Designing a nanobody against a Bacillota peptidase M15B domain-containing protein

This site asks a binder to cover exposed tyrosines while satisfying positive and negative charges scattered among them. A charged side chain that suits one patch may be repelled by the next, and a hydrophobic one may bury a polar group without a partner. All structures and binding outcomes here are computational predictions, not experimental measurements.

The target sequence, which may be one domain of the protein, is: MTKIIVDNVYENTLETYYRSEDDTMPYVYGNTMRVKEFRGSSRSSVLWTTNAAMEAWNATRRTYGSPIPFRYAFKRIWEGGHGRQSQHYAGVSFDVGQSLSQSQRNRIWNVANDLGVWSYVEPQYMTPTWDGVSLKKYSST

The starting nanobody is: DVQLVESGGGLVQPGGSLRLSCAASESKALKGSVAWYRQGPGEQRELVAVIDLLDFTYYADSVKGRFTISRDNAKNMVYLLMSNLRPEDTAVYYCNRGRREPWGQGTQVTVSS

The two are predicted to dock like this:
Amino acid sequence: MTKIIVDNVYENTLETYYRSEDDTMPYVYGNTMRVKEFRGSSRSSVLWTTNAAMEAWNATRRTYGSPIPFRYAFKRIWEGGHGRQSQHYAGVSFDVGQSLSQSQRNRIWNVANDLGVWSYVEPQYMTPTWDGVSLKKYSST
Amino acid sequence: DVQLVESGGGLVQPGGSLRLSCAASESKALKGSVAWYRQGPGEQRELVAVIDLLDFTYYADSVKGRFTISRDNAKNMVYLLMSNLRPEDTAVYYCNRGRREPWGQGTQVTVSS
Repeated sequence: MTKIIVDNVYENTLETYYRSEDDTMPYVYGNTMRVKEFRGSSRSSVLWTTNAAMEAWNATRRTYGSPIPFRYAFKRIWEGGHGRQSQHYAGVSFDVGQSLSQSQRNRIWNVANDLGVWSYVEPQYMTPTWDGVSLKKYSST
Repeated sequence: DVQLVESGGGLVQPGGSLRLSCAASESKALKGSVAWYRQGPGEQRELVAVIDLLDFTYYADSVKGRFTISRDNAKNMVYLLMSNLRPEDTAVYYCNRGRREPWGQGTQVTVSS
């Protein structure tokens, strides 16, 4: 069983879940994000996220209508690859779609942007080597 | 801890209608996504319907076109309107968020002639 802490942003409380790696993340419906997919390569014994980020994912994934592979969803600060303030360490920033075509990534971007549920959606022109979609859901403050 | 309370179950004939209610003990508790599940005798609990933070709805294939999930933010309520009920809809119905334990008591729906 993997321990998952969800910051419930509507009630200002922390919720604790214990789920198998093949089970679905809390607040995710259907098998659109399993615990192991959210974990990725992280070796952390505890995973962190918010219900707001999970629900933004639900809306995006449902509207897109097809599988979206993850590159990063959760990573602890000492596991490298990101700065100390990276939203990946709080489980609220998802880098996705690296194995998809550019056309598919553009469609994911358009869906995420048009829904208005994310705090930030990284546009294609942000880097000359853009190969994924970055979706970030900041806390309400 | 917020408690969700299901109500509105009962005995109904095939083809009939019933509205289930999900009430929360705290304000804002039903603001995000809320789901209805059901569990028939000797069966696993299955997802029936979801209403998300944008009020988009999802349904199990077995209930599409017959069930409608809705939210009333003024009353802090979520509803499941069940129409054209069939004997296979007989189950205990639960509302829940995040699949968080413990589950509520549920409300029994029995479809029988």

Numbering is sequential along each chain and follows no antibody scheme. The target presents a helical face (E55, N58, A59, R62, T63), strands (E15, Y17, R19) and loops (Y10, E11, Y27, Y29, G30, V117). Every replacement is made in the binder, and each variant is built from and compared with the incumbent, the best design so far.

1. What does R100->A do in CDR3? The calculation disfavors it. The arginine lies against target E15 and Y17 and forms a salt bridge with E15, which alanine cannot do. The variant has no reliable modelled pose, suggesting that the starting design leans on this arginine.

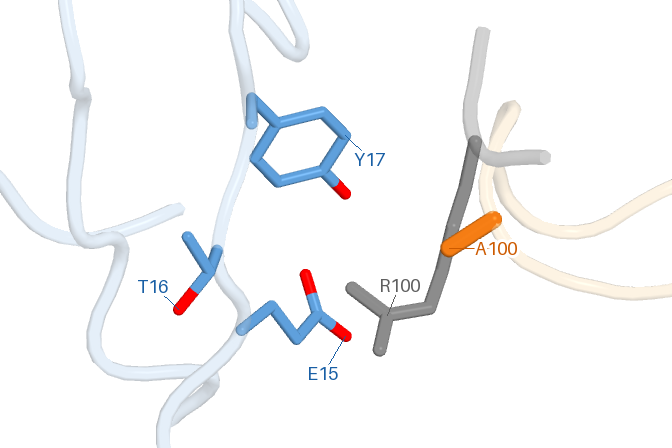
R100->A near target E15, T16 and Y17, with the old side chain gray, the new one orange and target residues blue. Here and below, any dashes link polar atoms that lie close in one sampled model; the description keeps to bonds found in a majority of the models.

2. How does F56->L + R97->T + R99->S + R100->M fare? It is disfavored, and the start remains the incumbent. CDR2's F56 rests on target R62, while the CDR3 arginines R97, R99 and R100 pair with target E11, D23 and E15. Removing those charges may be the cost, but the new pose is uncertain and no replacement can be singled out.

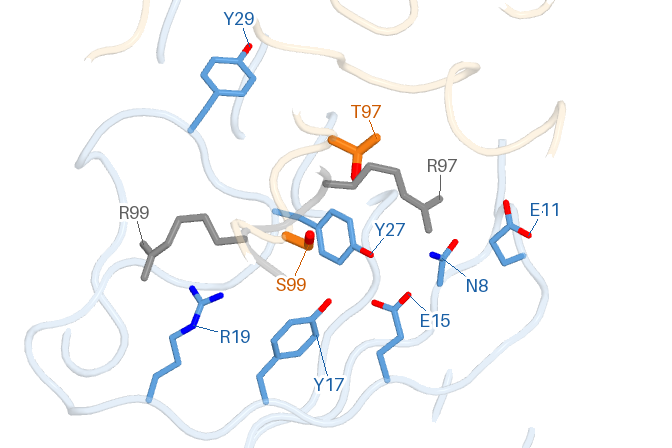
R99->S and R97->T, with target E11, E15, Y17 and R19.

3. Does Y58->I in CDR2 make a difference? The calculation is about indifferent, so tyrosine stays. Its ring touches target Y29 and R62, whereas isoleucine keeps only R62. The contact with Y29 from this position appears dispensable in the starting design.

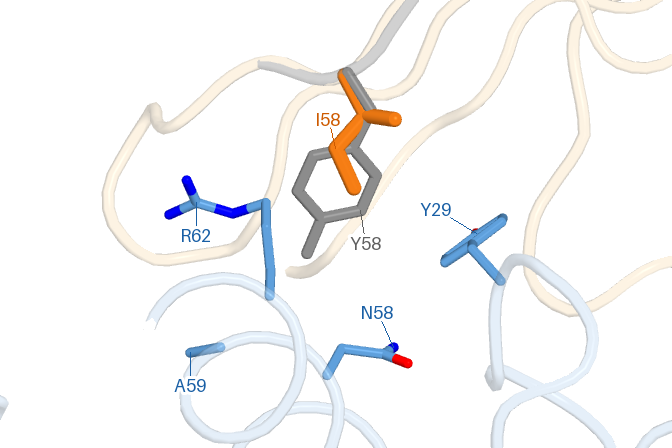
Y58->I beside target Y29 and R62.

4. What follows from S33->T in CDR1? The variant is strongly disfavored. Serine sits against target Y29 and hydrogen-bonds to E55, including through the backbone. Threonine keeps the hydroxyl and adds a methyl, yet the model cannot place the binder with confidence. The old contacts do not explain so large a penalty.

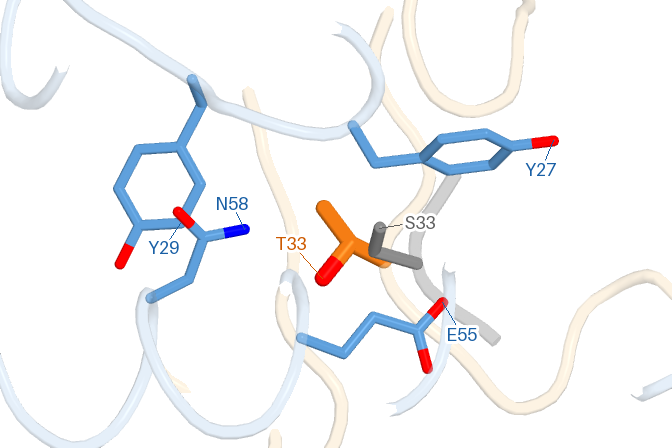
S33->T among target Y27, Y29, E55 and N58.

5. What about S33->K + L54->T + R99->S + R100->F? The calculation strongly disfavors this set and finds no dependable pose. A long lysine takes the small serine's place by target E55, and a polar residue replaces the CDR2 leucine that touches target V117. The side chains that pair with target D23 and E15 also go. Any of these could contribute.

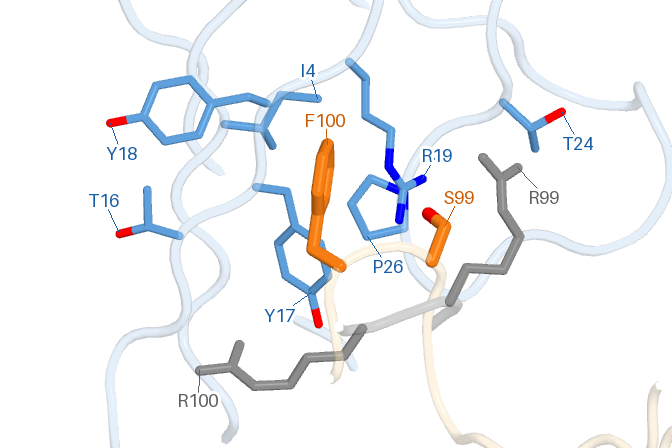
R100->F and R99->S near target Y17 and R19, with the variant laid onto the earlier design's pose.

6. How is V50->R + F56->R + G98->R + R99->K received? It is disfavored, with its placement unresolved. In the incumbent, V50 touches target Y29, F56 touches target R62, and G98 and R99 make backbone hydrogen bonds to target R19. Adding positive charge near the target's own arginines plausibly causes repulsion, though the variant does not isolate that effect.

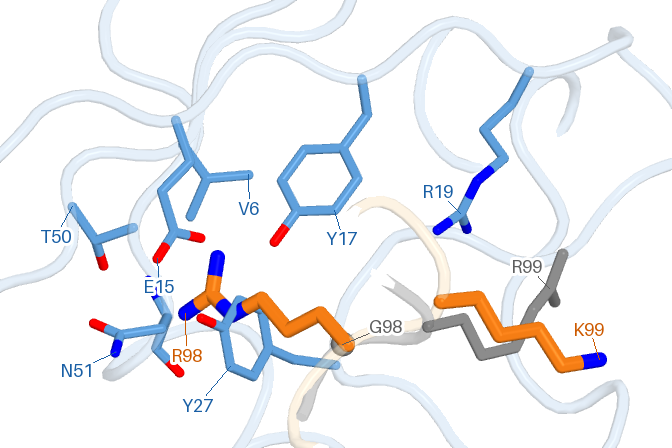
G98->R and R99->K near target E15, Y17 and R19, with the variant laid onto the earlier design's pose.

7. Where does S33->Y + Y58->T + N96->L + R100->L lead? To a strongly disfavored variant with no trustworthy pose. A bulky ring may not fit where serine meets target Y29 and E55, and leucine 100 cannot pair with target E15. The binder also gives up the Y58 ring and CDR3's N96, which only grazes target Y29.

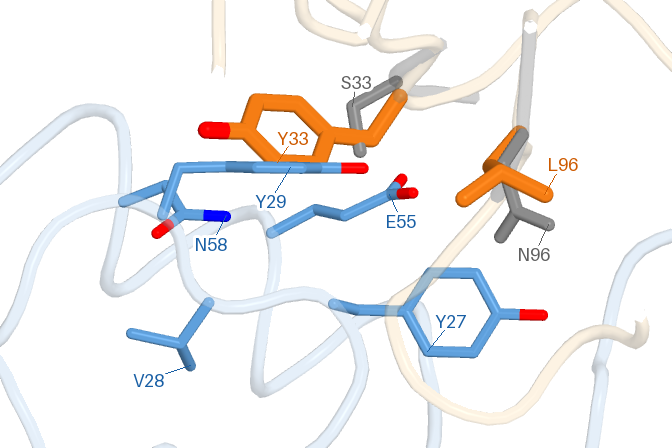
S33->Y and N96->L near target Y27, Y29 and E55, with the variant laid onto the earlier design's pose.

8. What happens with S33->T + D52->E + R99->D + R100->A? The calculation strongly favors it, and it becomes the incumbent. T33 keeps the hydrogen bonds to target E55 and now touches Y27 as well as Y29. In CDR2, E52 retains aspartate's salt bridge to target R62, and its longer chain also reaches Y29 and hydrogen-bonds to N58. D99 only skims target Y17 and R19, giving up the backbone bond to R19 and the bridge to D23, but it no longer holds a positive charge beside R19. A100 loses target E15 and keeps Y17, while binder Y58 trades target R62 for G30.

S33->T and R100->A are each disfavored alone, so their effects evidently depend on context. Better reach at 52 and less repulsion at 99 are plausible reasons, but neither is tested separately.

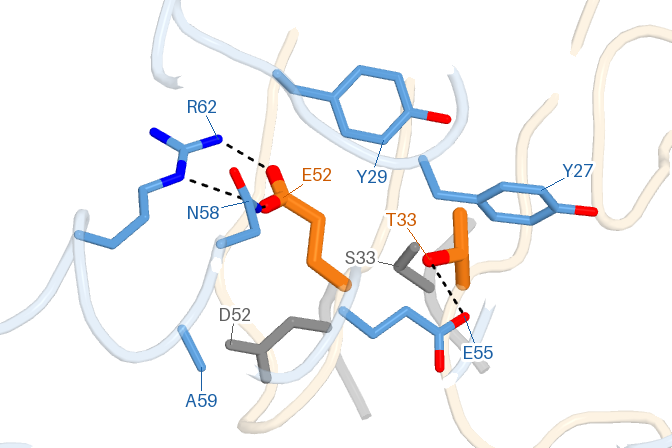
S33->T and D52->E, with target Y27, Y29, E55, N58 and R62.

9. What is the effect of F56->Y? It is strongly disfavored. Phenylalanine lies across target A59 and R62 on the helix. Tyrosine keeps R62 and hydrogen-bonds to T63 but loses A59. Elsewhere, binder T33 sits more closely against target E55, and D99 gains a salt bridge to target R19. The hydroxyl may suit this patch poorly, but the contacts hardly account for the size of the drop.

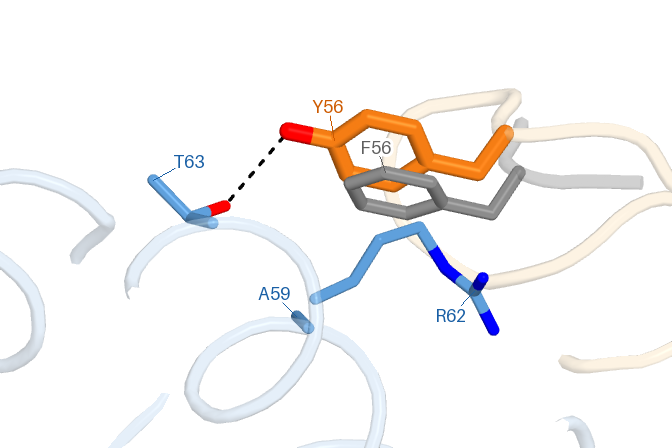
F56->Y against target A59, R62 and T63.

10. How does G32->V in CDR1 compare? The calculation disfavors it. Glycine only brushes target Y10 and E55. Valine makes firm contact with Y10, and the binder gains backbone-mediated hydrogen bonds to target Y10 and E15. However, T33 presses against E55 and leaves target Y27 and Y29, and binder V2 leaves target E11. The added side chain seems to shift the loop at its neighbour's expense.

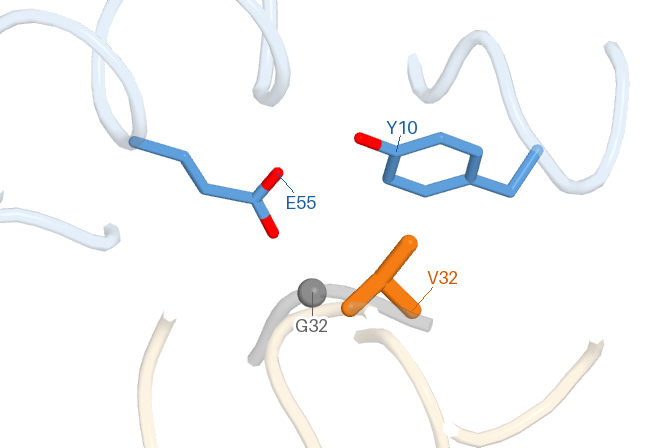
G32->V beside target Y10 and E55.

11. What comes of E52->Q + F56->Y + T57->D + D99->E? This variant is strongly disfavored. Neutral Q52 touches target E55 but loses glutamate's contacts with Y29, N58 and R62. Y56 keeps both A59 and R62, while the side chains at 57 and 99 remain marginal, near target R62 and R19 respectively. The lost salt bridge is a likely cost, although F56->Y is already strongly disfavored alone.

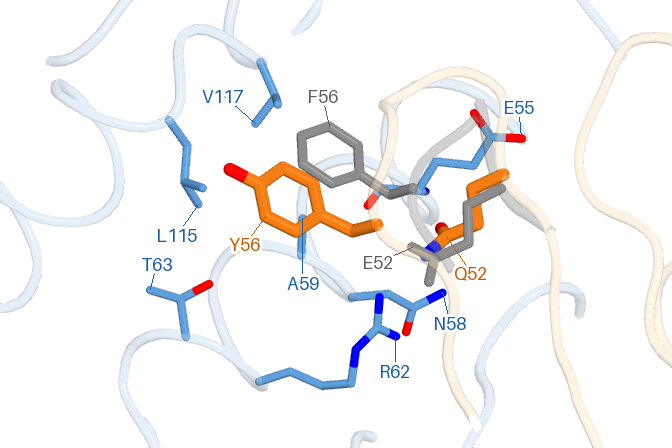
F56->Y and E52->Q near target E55, N58, A59 and R62, with the old binder laid onto the new pose.

12. What does D99->V do? The calculation strongly disfavors it. Valine settles against target Y17, which aspartate hardly reaches, but binder A100 loses that same ring and V2 loses target E11. Aspartate's charge may complement nearby target R19 even without close contact.

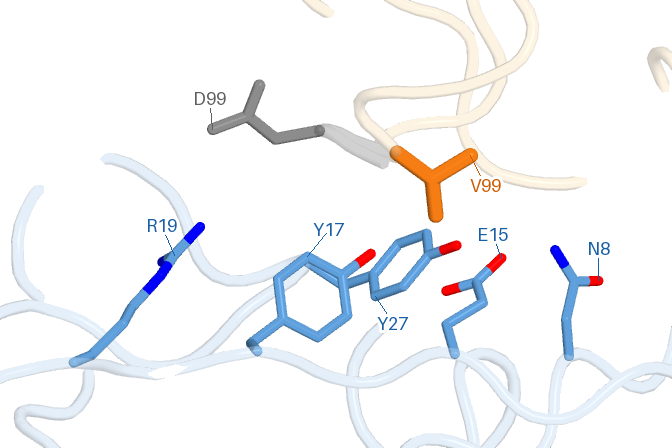
D99->V near target Y17 and R19.

13. How does E52->Y turn out? It is strongly disfavored, and no convincing pose emerges. Glutamate links target Y29, N58 and R62. Tyrosine is bulkier and cannot form the salt bridge, so both size and charge may count against it.

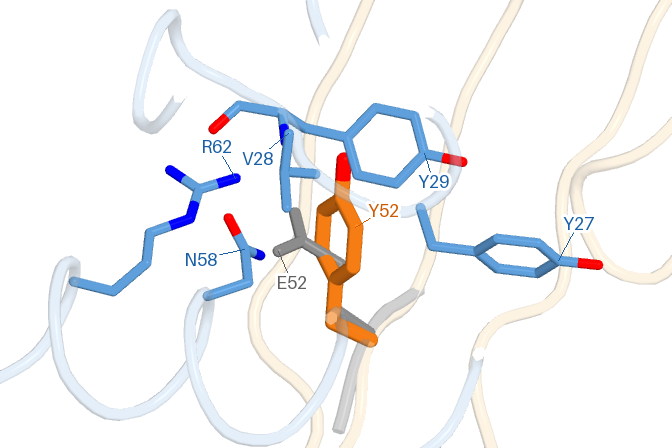
E52->Y near target Y29, N58 and R62, with the variant laid onto the earlier design's pose.

14. What results from G32->L + T33->F + L53->I + Y58->F? The set is strongly disfavored and its pose is uncertain. It enlarges both CDR1 residues and removes the T33 hydroxyl beside target E55, which could crowd the loop and cost a hydrogen bond. The milder changes affect L53, against target E55 and V117, and Y58, against target Y29 and G30. Their separate effects are hidden.

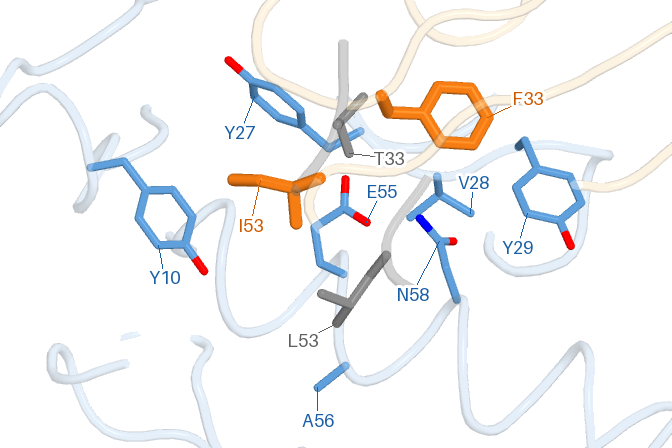
T33->F and L53->I, with target Y27, Y29, E55 and A56.

15. What does L53->I do by itself in CDR2? The calculation favors it, making it the incumbent. Isoleucine keeps leucine's contacts with target E55 and V117 and adds A59, so its branching seems to fit the helix better. Binder K28 also gains contact with target Y10, and G98 forms a backbone hydrogen bond to target Y27. The previous variant's penalty therefore probably comes from its other replacements.

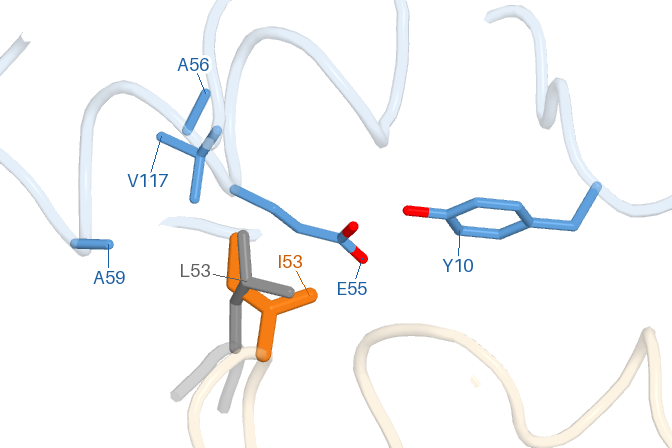
L53->I among target E55, A59 and V117.

The best design overall carries S33->T + D52->E + L53->I + R99->D + R100->A. The calculation strongly favors it over the start and models its interface with confidence.

Its sequence is: DVQLVESGGGLVQPGGSLRLSCAASESKALKGTVAWYRQGPGEQRELVAVIEILDFTYYADSVKGRFTISRDNAKNMVYLLMSNLRPEDTAVYYCNRGDAEPWGQGTQVTVSS

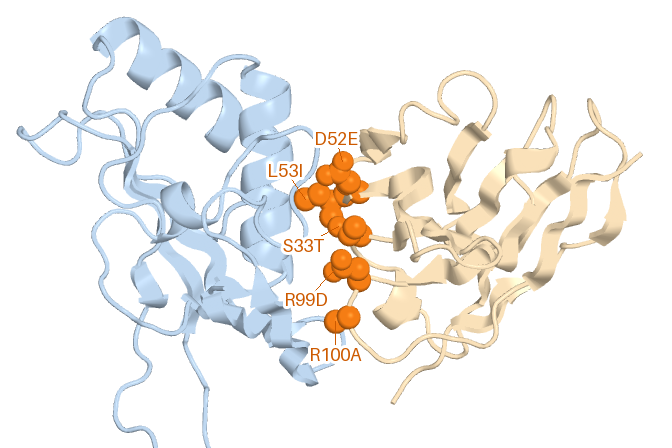
The whole final complex, with the target pale blue, the binder pale orange and side chains that differ from the start as orange spheres.

Against this target, the predictions favor a close fit of CDR1 and CDR2 to the helix and the neighbouring tyrosines. Binder position 52 suits glutamate, which joins target Y29, N58 and R62. Alongside the other retained replacements, position 33 suits threonine, which hydrogen-bonds to target E55 and touches Y27 and Y29, with glycine kept at 32. Nonpolar I53, L54 and F56 together cover target A59, V117 and part of R62, while L47, V50 and Y58 gather around target Y29.

In CDR3, the favored design pairs opposite charges, R97 with target E11 and D99 with target R19, and sets a small A100 against target Y17. The predictions discourage bulk at 32 and 33, uncharged replacements at 52, tyrosine at 56 and valine at 99. They also caution against judging a replacement alone, since T33 and A100 are disfavored singly yet belong to the best combination.